Researcher: The target is a ferric siderophore reductase C-terminal domain-containing protein from Bacillaceae.

Its sequence: MPAELDLIWKDFLDHMSSASVLSSIRKAVITGIPFLYITENSSSSKELLRSLIDQAAKKAMLHKKVTYKSVFVRNDGPLWVYRHRFYVPQEKMFCCGNLCTDCILKNK

The starting minibinder: YNLKEAREEFMEFFYYLYYEEGGGSGLSEEKAIYLFMKKYPDKELEKEFEEAINSPEFSEEEREMFKLMQKAYREFKEKNKEIIEKFLKENQ

Co-folded model of the target and the binder:
Amino acid sequence: MPAELDLIWKDFLDHMSSASVLSSIRKAVITGIPFLYITENSSSSKELLRSLIDQAAKKAMLHKKVTYKSVFVRNDGPLWVYRHRFYVPQEKMFCCGNLCTDCILKNK
Amino acid sequence: YNLKEAREEFMEFFYYLYYEEGGGSGLSEEKAIYLFMKKYPDKELEKEFEEAINSPEFSEEEREMFKLMQKAYREFKEKNKEIIEKFLKENQ
């Protein structure tokens, strides 16, 4: 079975790494939470980095049925931390009819 | 960041593995939990929680997120304890 979300993550990080305003970007999954640890090269803003994240995410998801969410966590000098997740396609969570939990969306 | 959000985040963490490794449709909830426990043995995951919660490399805000995730994980274990106990007996 293809690891579609892993490939989307890889493509996303490649797009982010190409941005000249960034010195580095690292994905870290800590306790099941995916974080982006971003180090700026030049003066950035929460809004600029969010725009870069949105652009890279949309490129990585092109022609794919996934969604994402990014939430600012903190900024410490050149370091910016976001929570970022690409979500399992919702249609697979509703359509199977198996005992796989239909998703947390139905249990909210 | 609150417990409701952590419950949702934990389930997305669980579904990520199920979707990526389990192939989607055709897996029962029991098999999905077995796959998760094989990839993330309880002792190793609880150790990760304890280390993250106590690590000075993270802010207090981040450590609070980890504490809430630990609580969500423990609720998940209680909800599915019969399946988990069966897995542990079968894999002794």

Modeller: Every structure and binding outcome here is computationally predicted, not measured.

Researcher: What does the binder gain from isoleucine in place of Glu8 and glutamine in place of Leu27?

Modeller: Predicted binding is essentially unchanged. Ile8 finds a contact with target Leu105, while position 27 stays unengaged. The starting design remains the incumbent, the basis for each step until something improves on it.

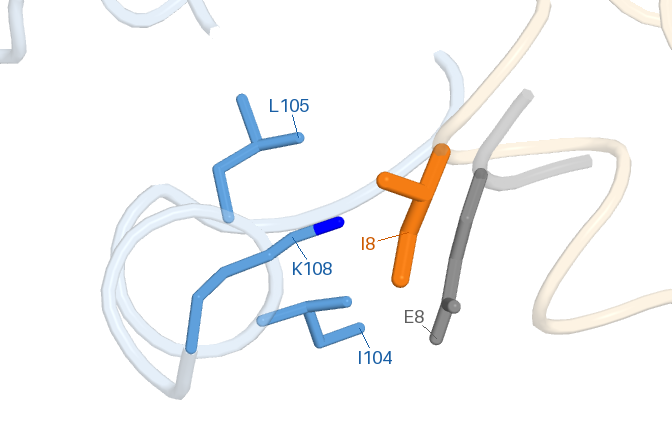
Isoleucine (orange) in place of Glu8 (gray), with target Ile104, Leu105 and Lys108 (blue). Dashes in these pictures mark polar contacts in a single prediction; only those that persist from model to model count as bonds in the text.

Researcher: And proline in place of Gly26, aspartate in place of Glu61 and phenylalanine in place of Met65?

Modeller: Predicted binding is greatly reduced. Positions 61 and 65 lose touch with target Val73, the pose shifts, and binder Glu12 leaves target Arg85 and Tyr87. The rigid ring may fit less easily than methionine.

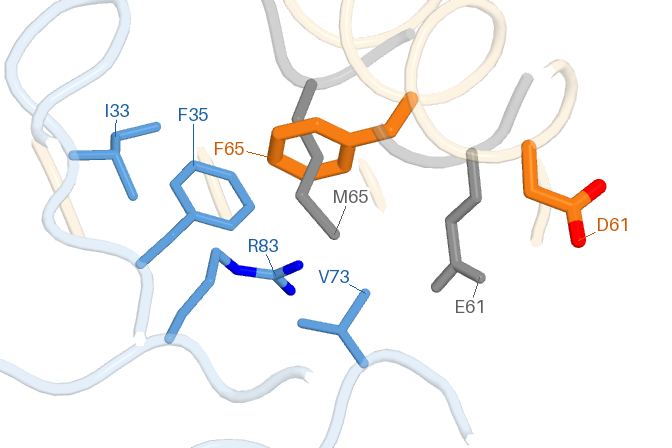
Phenylalanine and aspartate in place of Met65 and Glu61, with target Phe35 and Val73.

Researcher: Tyrosine in place of Leu27, glutamine in place of Glu62 and leucine in place of Met65?

Modeller: These are predicted to diminish binding. Gln62 loses glutamate's salt bridge to target Arg74 and hydrogen bond to Tyr37, a likely cost. Leu65 also gives up target Phe35 and Val73 for Ile33.

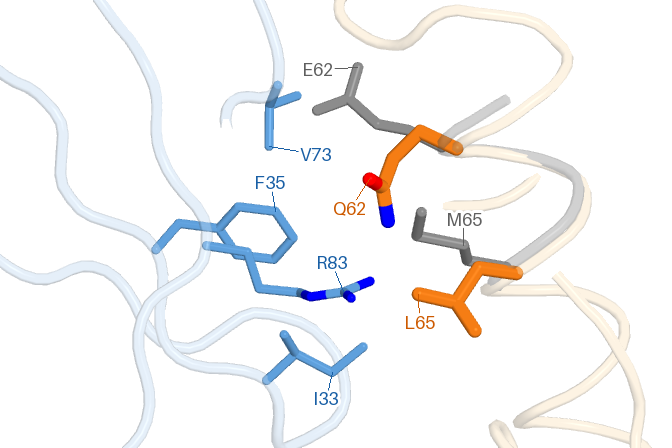
Glutamine and leucine in place of Glu62 and Met65, old binder overlaid on the new pose, with target Phe35 and Val73.

Researcher: What about tyrosine in place of Phe66 and isoleucine in place of Met69?

Modeller: That variant is predicted to bind far more weakly. Both positions lose target Thr31, and their coverage of the surrounding residues shrinks, suggesting a shape-sensitive patch.

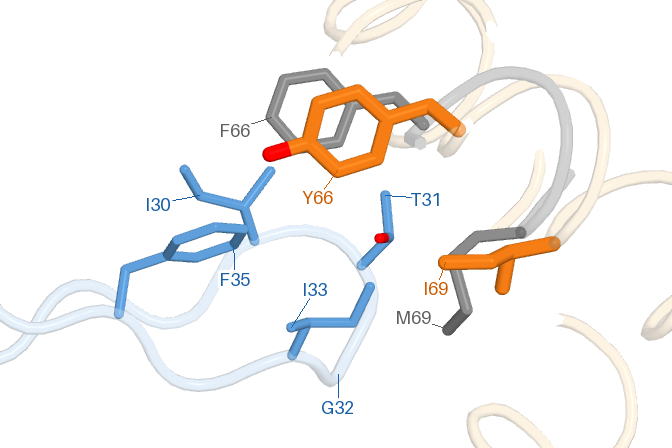
Tyrosine and isoleucine in place of Phe66 and Met69, with target Ile30 through Ile33.

Researcher: Arginine in place of Glu29 and methionine in place of Lys79?

Modeller: Predicted binding is improved, making this the incumbent. Neither position had a steady partner; now, in a shifted pose, Arg29 lies against target Met93 and Phe94, and Met79 against target Cys95. The broader interface may explain the gain.

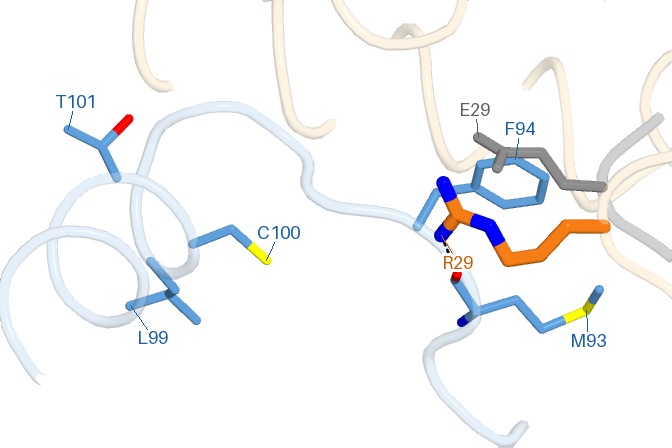
Arginine in place of Glu29, with target Met93 and Phe94.

Researcher: Methionine in place of Tyr19 and tryptophan in place of Glu61?

Modeller: The pair is predicted to diminish binding. Position 19 trades target Val88 for polar Gln90, Trp61 finds no partner, and binder Glu20 leaves target Leu5. Lost hydrophobic contact may be responsible.

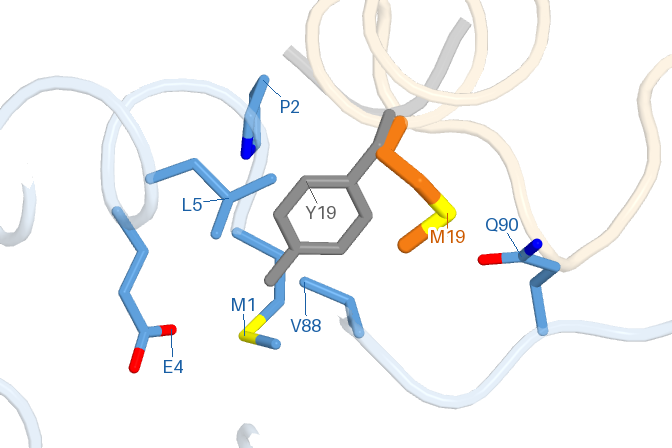
Methionine in place of Tyr19, with target Val88 and Gln90.

Researcher: How about methionine in place of Glu9 and lysine in place of Phe14?

Modeller: Predicted binding is sharply reduced. Methionine cannot keep Glu9's salt bridges to target Arg83 and Arg85. Lys14 still meets target Phe94, but probably suits it less than a ring does.

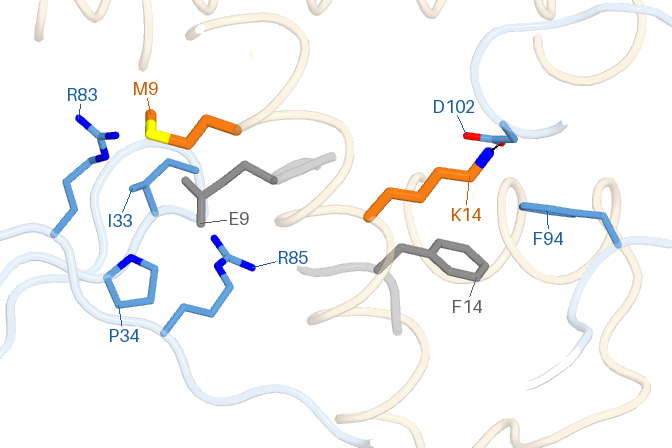
Methionine and lysine in place of Glu9 and Phe14, with target Arg83, Arg85 and Phe94.

Researcher: Tryptophan in place of Glu48 and glutamate in place of Phe58?

Modeller: Predicted binding holds about level. Trp48 exchanges a hydrogen bond to target Thr31's backbone for packing along Val29 through Thr31, while Glu58 loosens contact with target Ile30. These may cancel out.

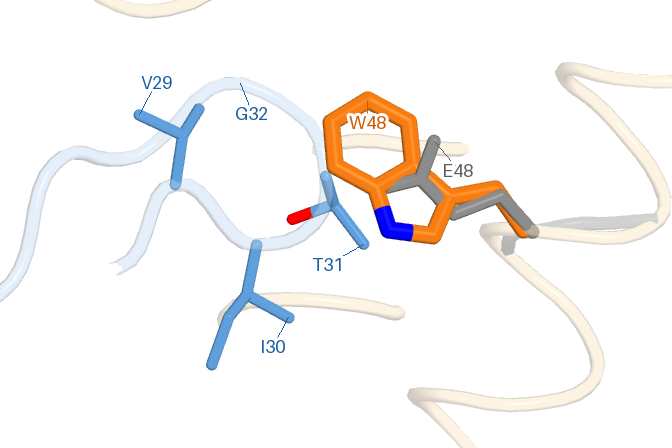
Tryptophan in place of Glu48, with target Val29 through Gly32.

Researcher: Arginine in place of Glu8, with tyrosine in place of Phe66?

Modeller: This step is predicted to diminish binding greatly. Arg8 reaches target Tyr87, and Tyr66 keeps its packing while hydrogen-bonding to target Ile30's backbone. Those contacts don't explain the drop, though the pose shifts and binder Arg7 loses target Cys96 and Gly97.

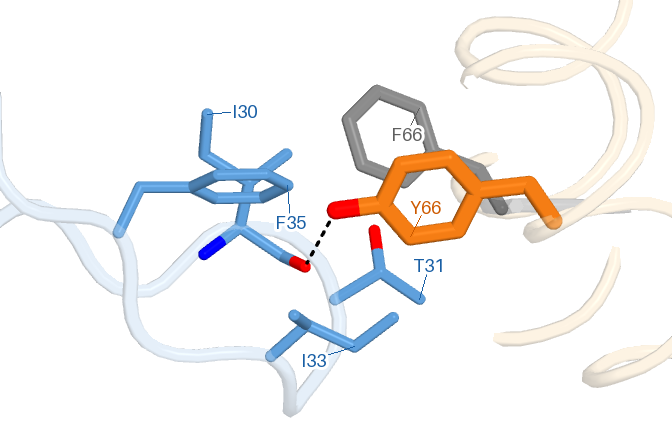
Tyrosine in place of Phe66, with target Ile30 and Phe35.

Researcher: Glutamine in place of Glu48 and arginine in place of Glu61?

Modeller: Predicted binding is about the same. Position 48 loses its backbone hydrogen bond at target Thr31 and Arg61 gains one at target Val73, perhaps an even trade.

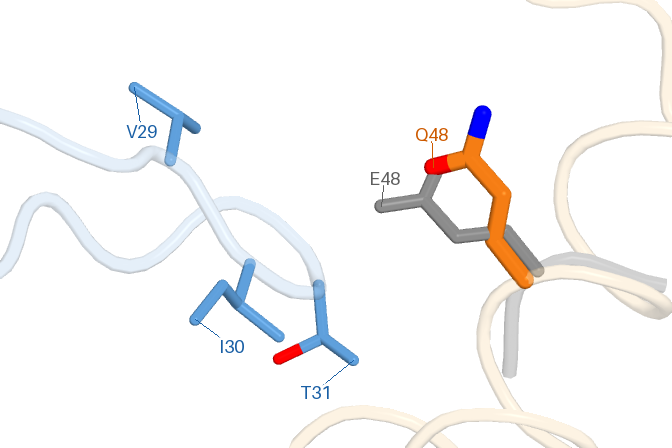
Glutamine in place of Glu48, with target Val29 through Thr31.

Researcher: Proline in place of Tyr1 and phenylalanine in place of Glu20?

Modeller: This design is predicted to bind more tightly and becomes the incumbent. Phe20 still rests on target Leu5, losing a hydrogen bond but removing a negative charge near target Asp6, which plausibly relieves repulsion. Pro1 only grazes tyrosine's former partner, target Arg83.

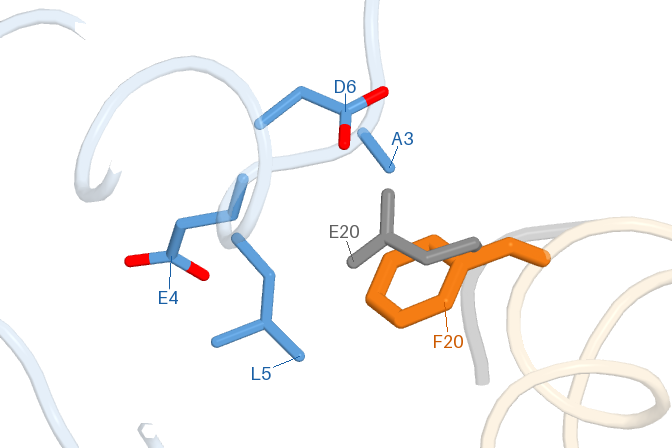
Phenylalanine in place of Glu20, with target Leu5 and Asp6.

Researcher: Serine in place of Glu5 and aspartate in place of Ser59?

Modeller: Predicted binding is much reduced. Two newly acquired interactions disappear, and either may matter: Glu5's salt bridge to target Arg83 and Ser59's hydrogen bond to target Arg74. Despite its charge, Asp59 forms no salt bridge.

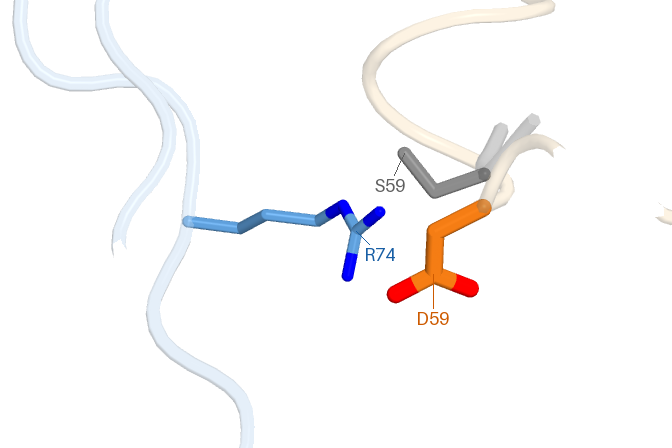
Aspartate in place of Ser59, with target Arg74.

Researcher: What of phenylalanine in place of Tyr15 and leucine in place of Phe58?

Modeller: They are predicted to diminish binding severely, leaving no reliable pose to interpret. In the incumbent, Tyr15 hydrogen-bonds to the backbone of target Met93 and Phe94, and Phe58 covers target Ile30. Removing the hydroxyl could contribute.

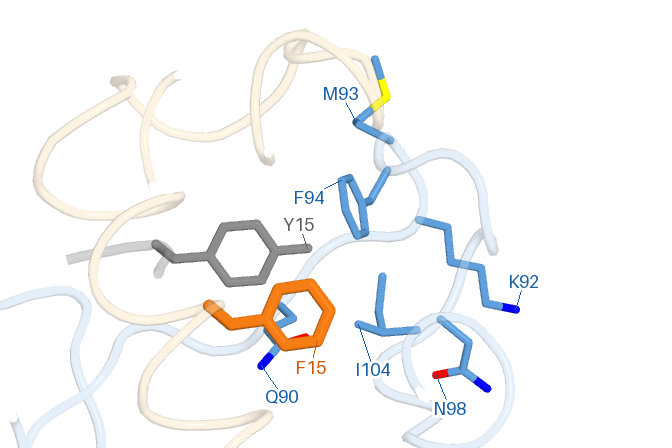
Phenylalanine in place of Tyr15, with target Met93 and Phe94.

Researcher: Lysine in place of Tyr18 and threonine in place of Ser59?

Modeller: Predicted binding is reduced. Lys18 retains contact with target Met93, but Thr59 loses the hydrogen bond to target Arg74, again hinting that serine fits there.

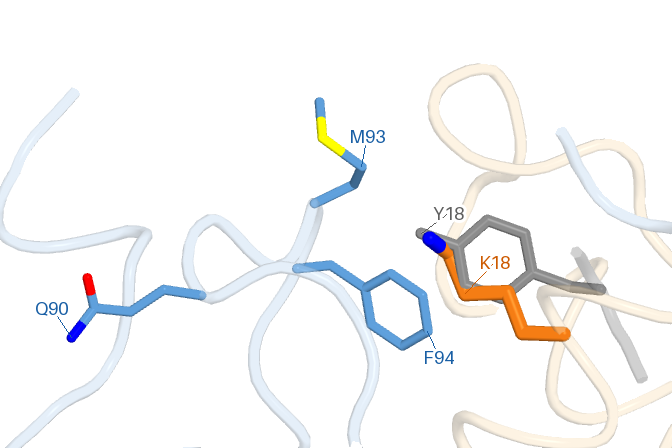
Lysine in place of Tyr18, with target Met93 and Phe94.

Researcher: Histidine in place of Met69 and leucine in place of Asn80?

Modeller: The variant is predicted to bind more weakly. His69 adds hydrogen bonds to target Thr31, perhaps too little to compensate as binder Phe66 loses that residue and Leu80 withdraws from target Phe94.

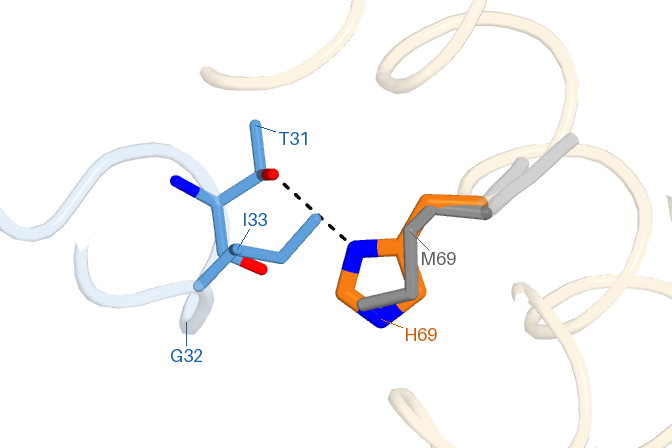
Histidine in place of Met69, with target Thr31 and Ile33.

Researcher: Leucine in place of Glu12, asparagine in place of Tyr16 and lysine in place of Tyr18?

Modeller: Together they are predicted to boost binding, and all enter the incumbent. Leu12 keeps target Arg85 and Tyr87 and adds hydrophobic Met93 and Phe94. Position 16 leaves target Leu5 and Asp6 to touch Tyr87 and hydrogen-bond to Phe86's backbone. Lys18 disengages and the pose shifts, so no single mutation can take credit.

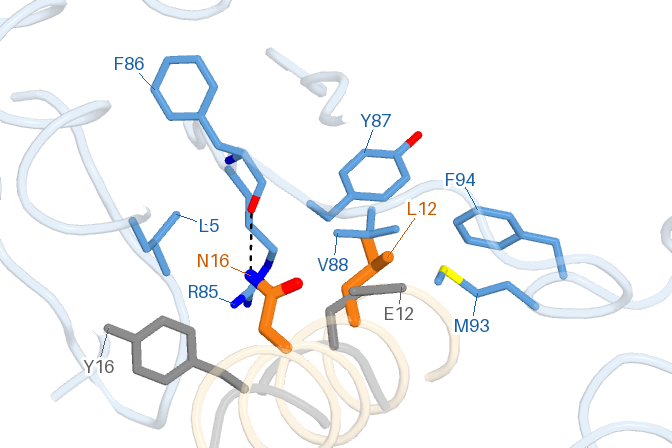
Leucine and asparagine in place of Glu12 and Tyr16, with target Phe86, Tyr87, Met93 and Phe94.

Researcher: Tyrosine in place of Phe14 and valine in place of Leu27?

Modeller: Predicted binding is greatly reduced, and the binder's placement becomes uncertain. Neither original residue steadily touches the target in the incumbent, so contacts offer no explanation.

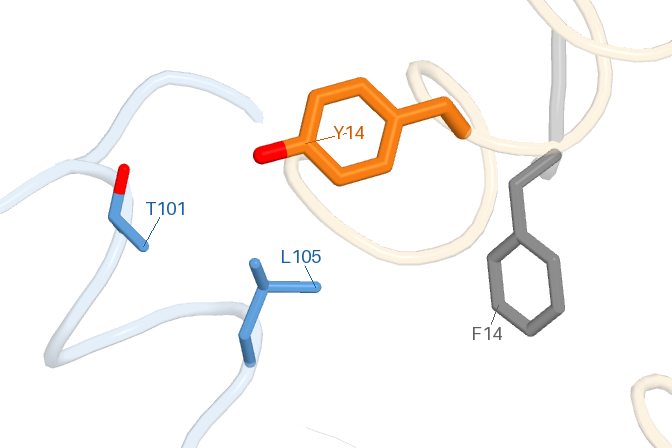
Tyrosine in place of Phe14, overlaid on the incumbent's pose, with target Thr101 and Leu105.

Researcher: And tyrosine in place of Phe14 with phenylalanine in place of Met65?

Modeller: That combination is predicted to diminish binding. Tyr14 stays unengaged and Phe65 keeps target Ile33 and Arg83. The cost may be indirect, as binder Glu62 loses its hydrogen bond to target Tyr37.

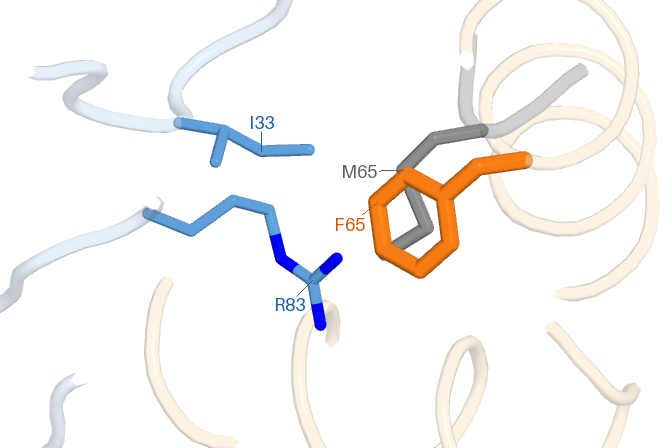
Phenylalanine in place of Met65, with target Ile33 and Arg83.

Researcher: Tryptophan in place of Met11 and glutamate in place of Met65?

Modeller: This is predicted to bind far more weakly, without a dependable pose. In the incumbent, Met11 nestles against target Ile104 and Leu105, and Met65 against target Ile33 and Arg83. Added bulk or charge may disrupt that packing.

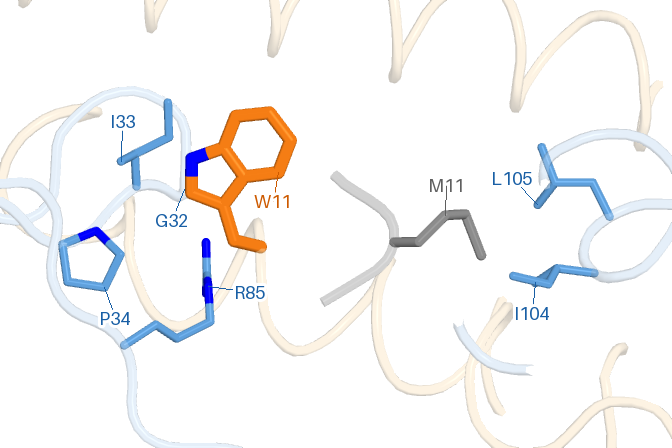
Tryptophan in place of Met11, overlaid on the incumbent's pose, with target Ile104 and Leu105.

Researcher: Which design is best overall?

Modeller: The incumbent carrying Pro1, Leu12, Asn16, Lys18, Phe20, Arg29 and Met79, predicted to bind far more tightly than the start.

Its sequence: PNLKEAREEFMLFFYNLKYFEGGGSGLSREKAIYLFMKKYPDKELEKEFEEAINSPEFSEEEREMFKLMQKAYREFKEMNKEIIEKFLKENQ

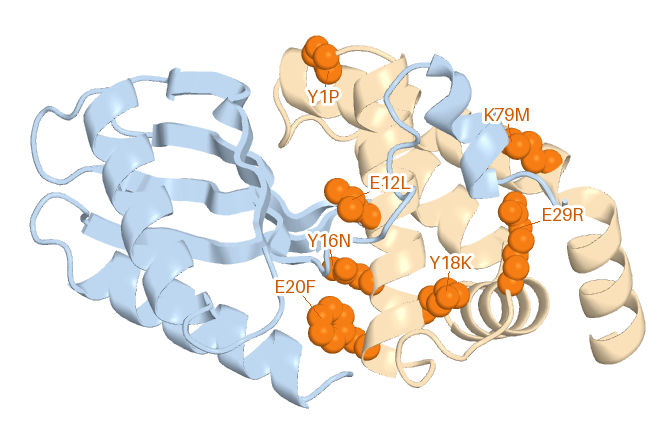
The final complex, target pale blue and binder pale orange, with mutated side chains as orange spheres.

Researcher: What does this target want from a binder?

Modeller: The predictions favor acidic or polar partners for its basic residues: binder Glu9 for target Lys69, Arg83 and Arg85, and binder Glu62 and Ser59 for target Arg74. Binder Asn16 adds a hydrogen bond to the target's backbone.

They also favor broad hydrophobic coverage. Binder Phe58, Met65, Phe66 and Met69 cover the target's Ile30 to Phe35 stretch. Binder Met11, Leu12 and Tyr15 share target Met93, Phe94, Ile104 and Leu105, with binder Arg29 and Met79 extending that surface, while binder Tyr19 and Phe20 meet target Val88.

Because mutations come in groups, the cautions are inferences: avoid negative charge beside target Asp6 and, in the binder, neutralizing Glu9 or Glu62, replacing Ser59, Met65 or Met69, adding a hydroxyl to Phe14 or Phe66, or removing Tyr15's.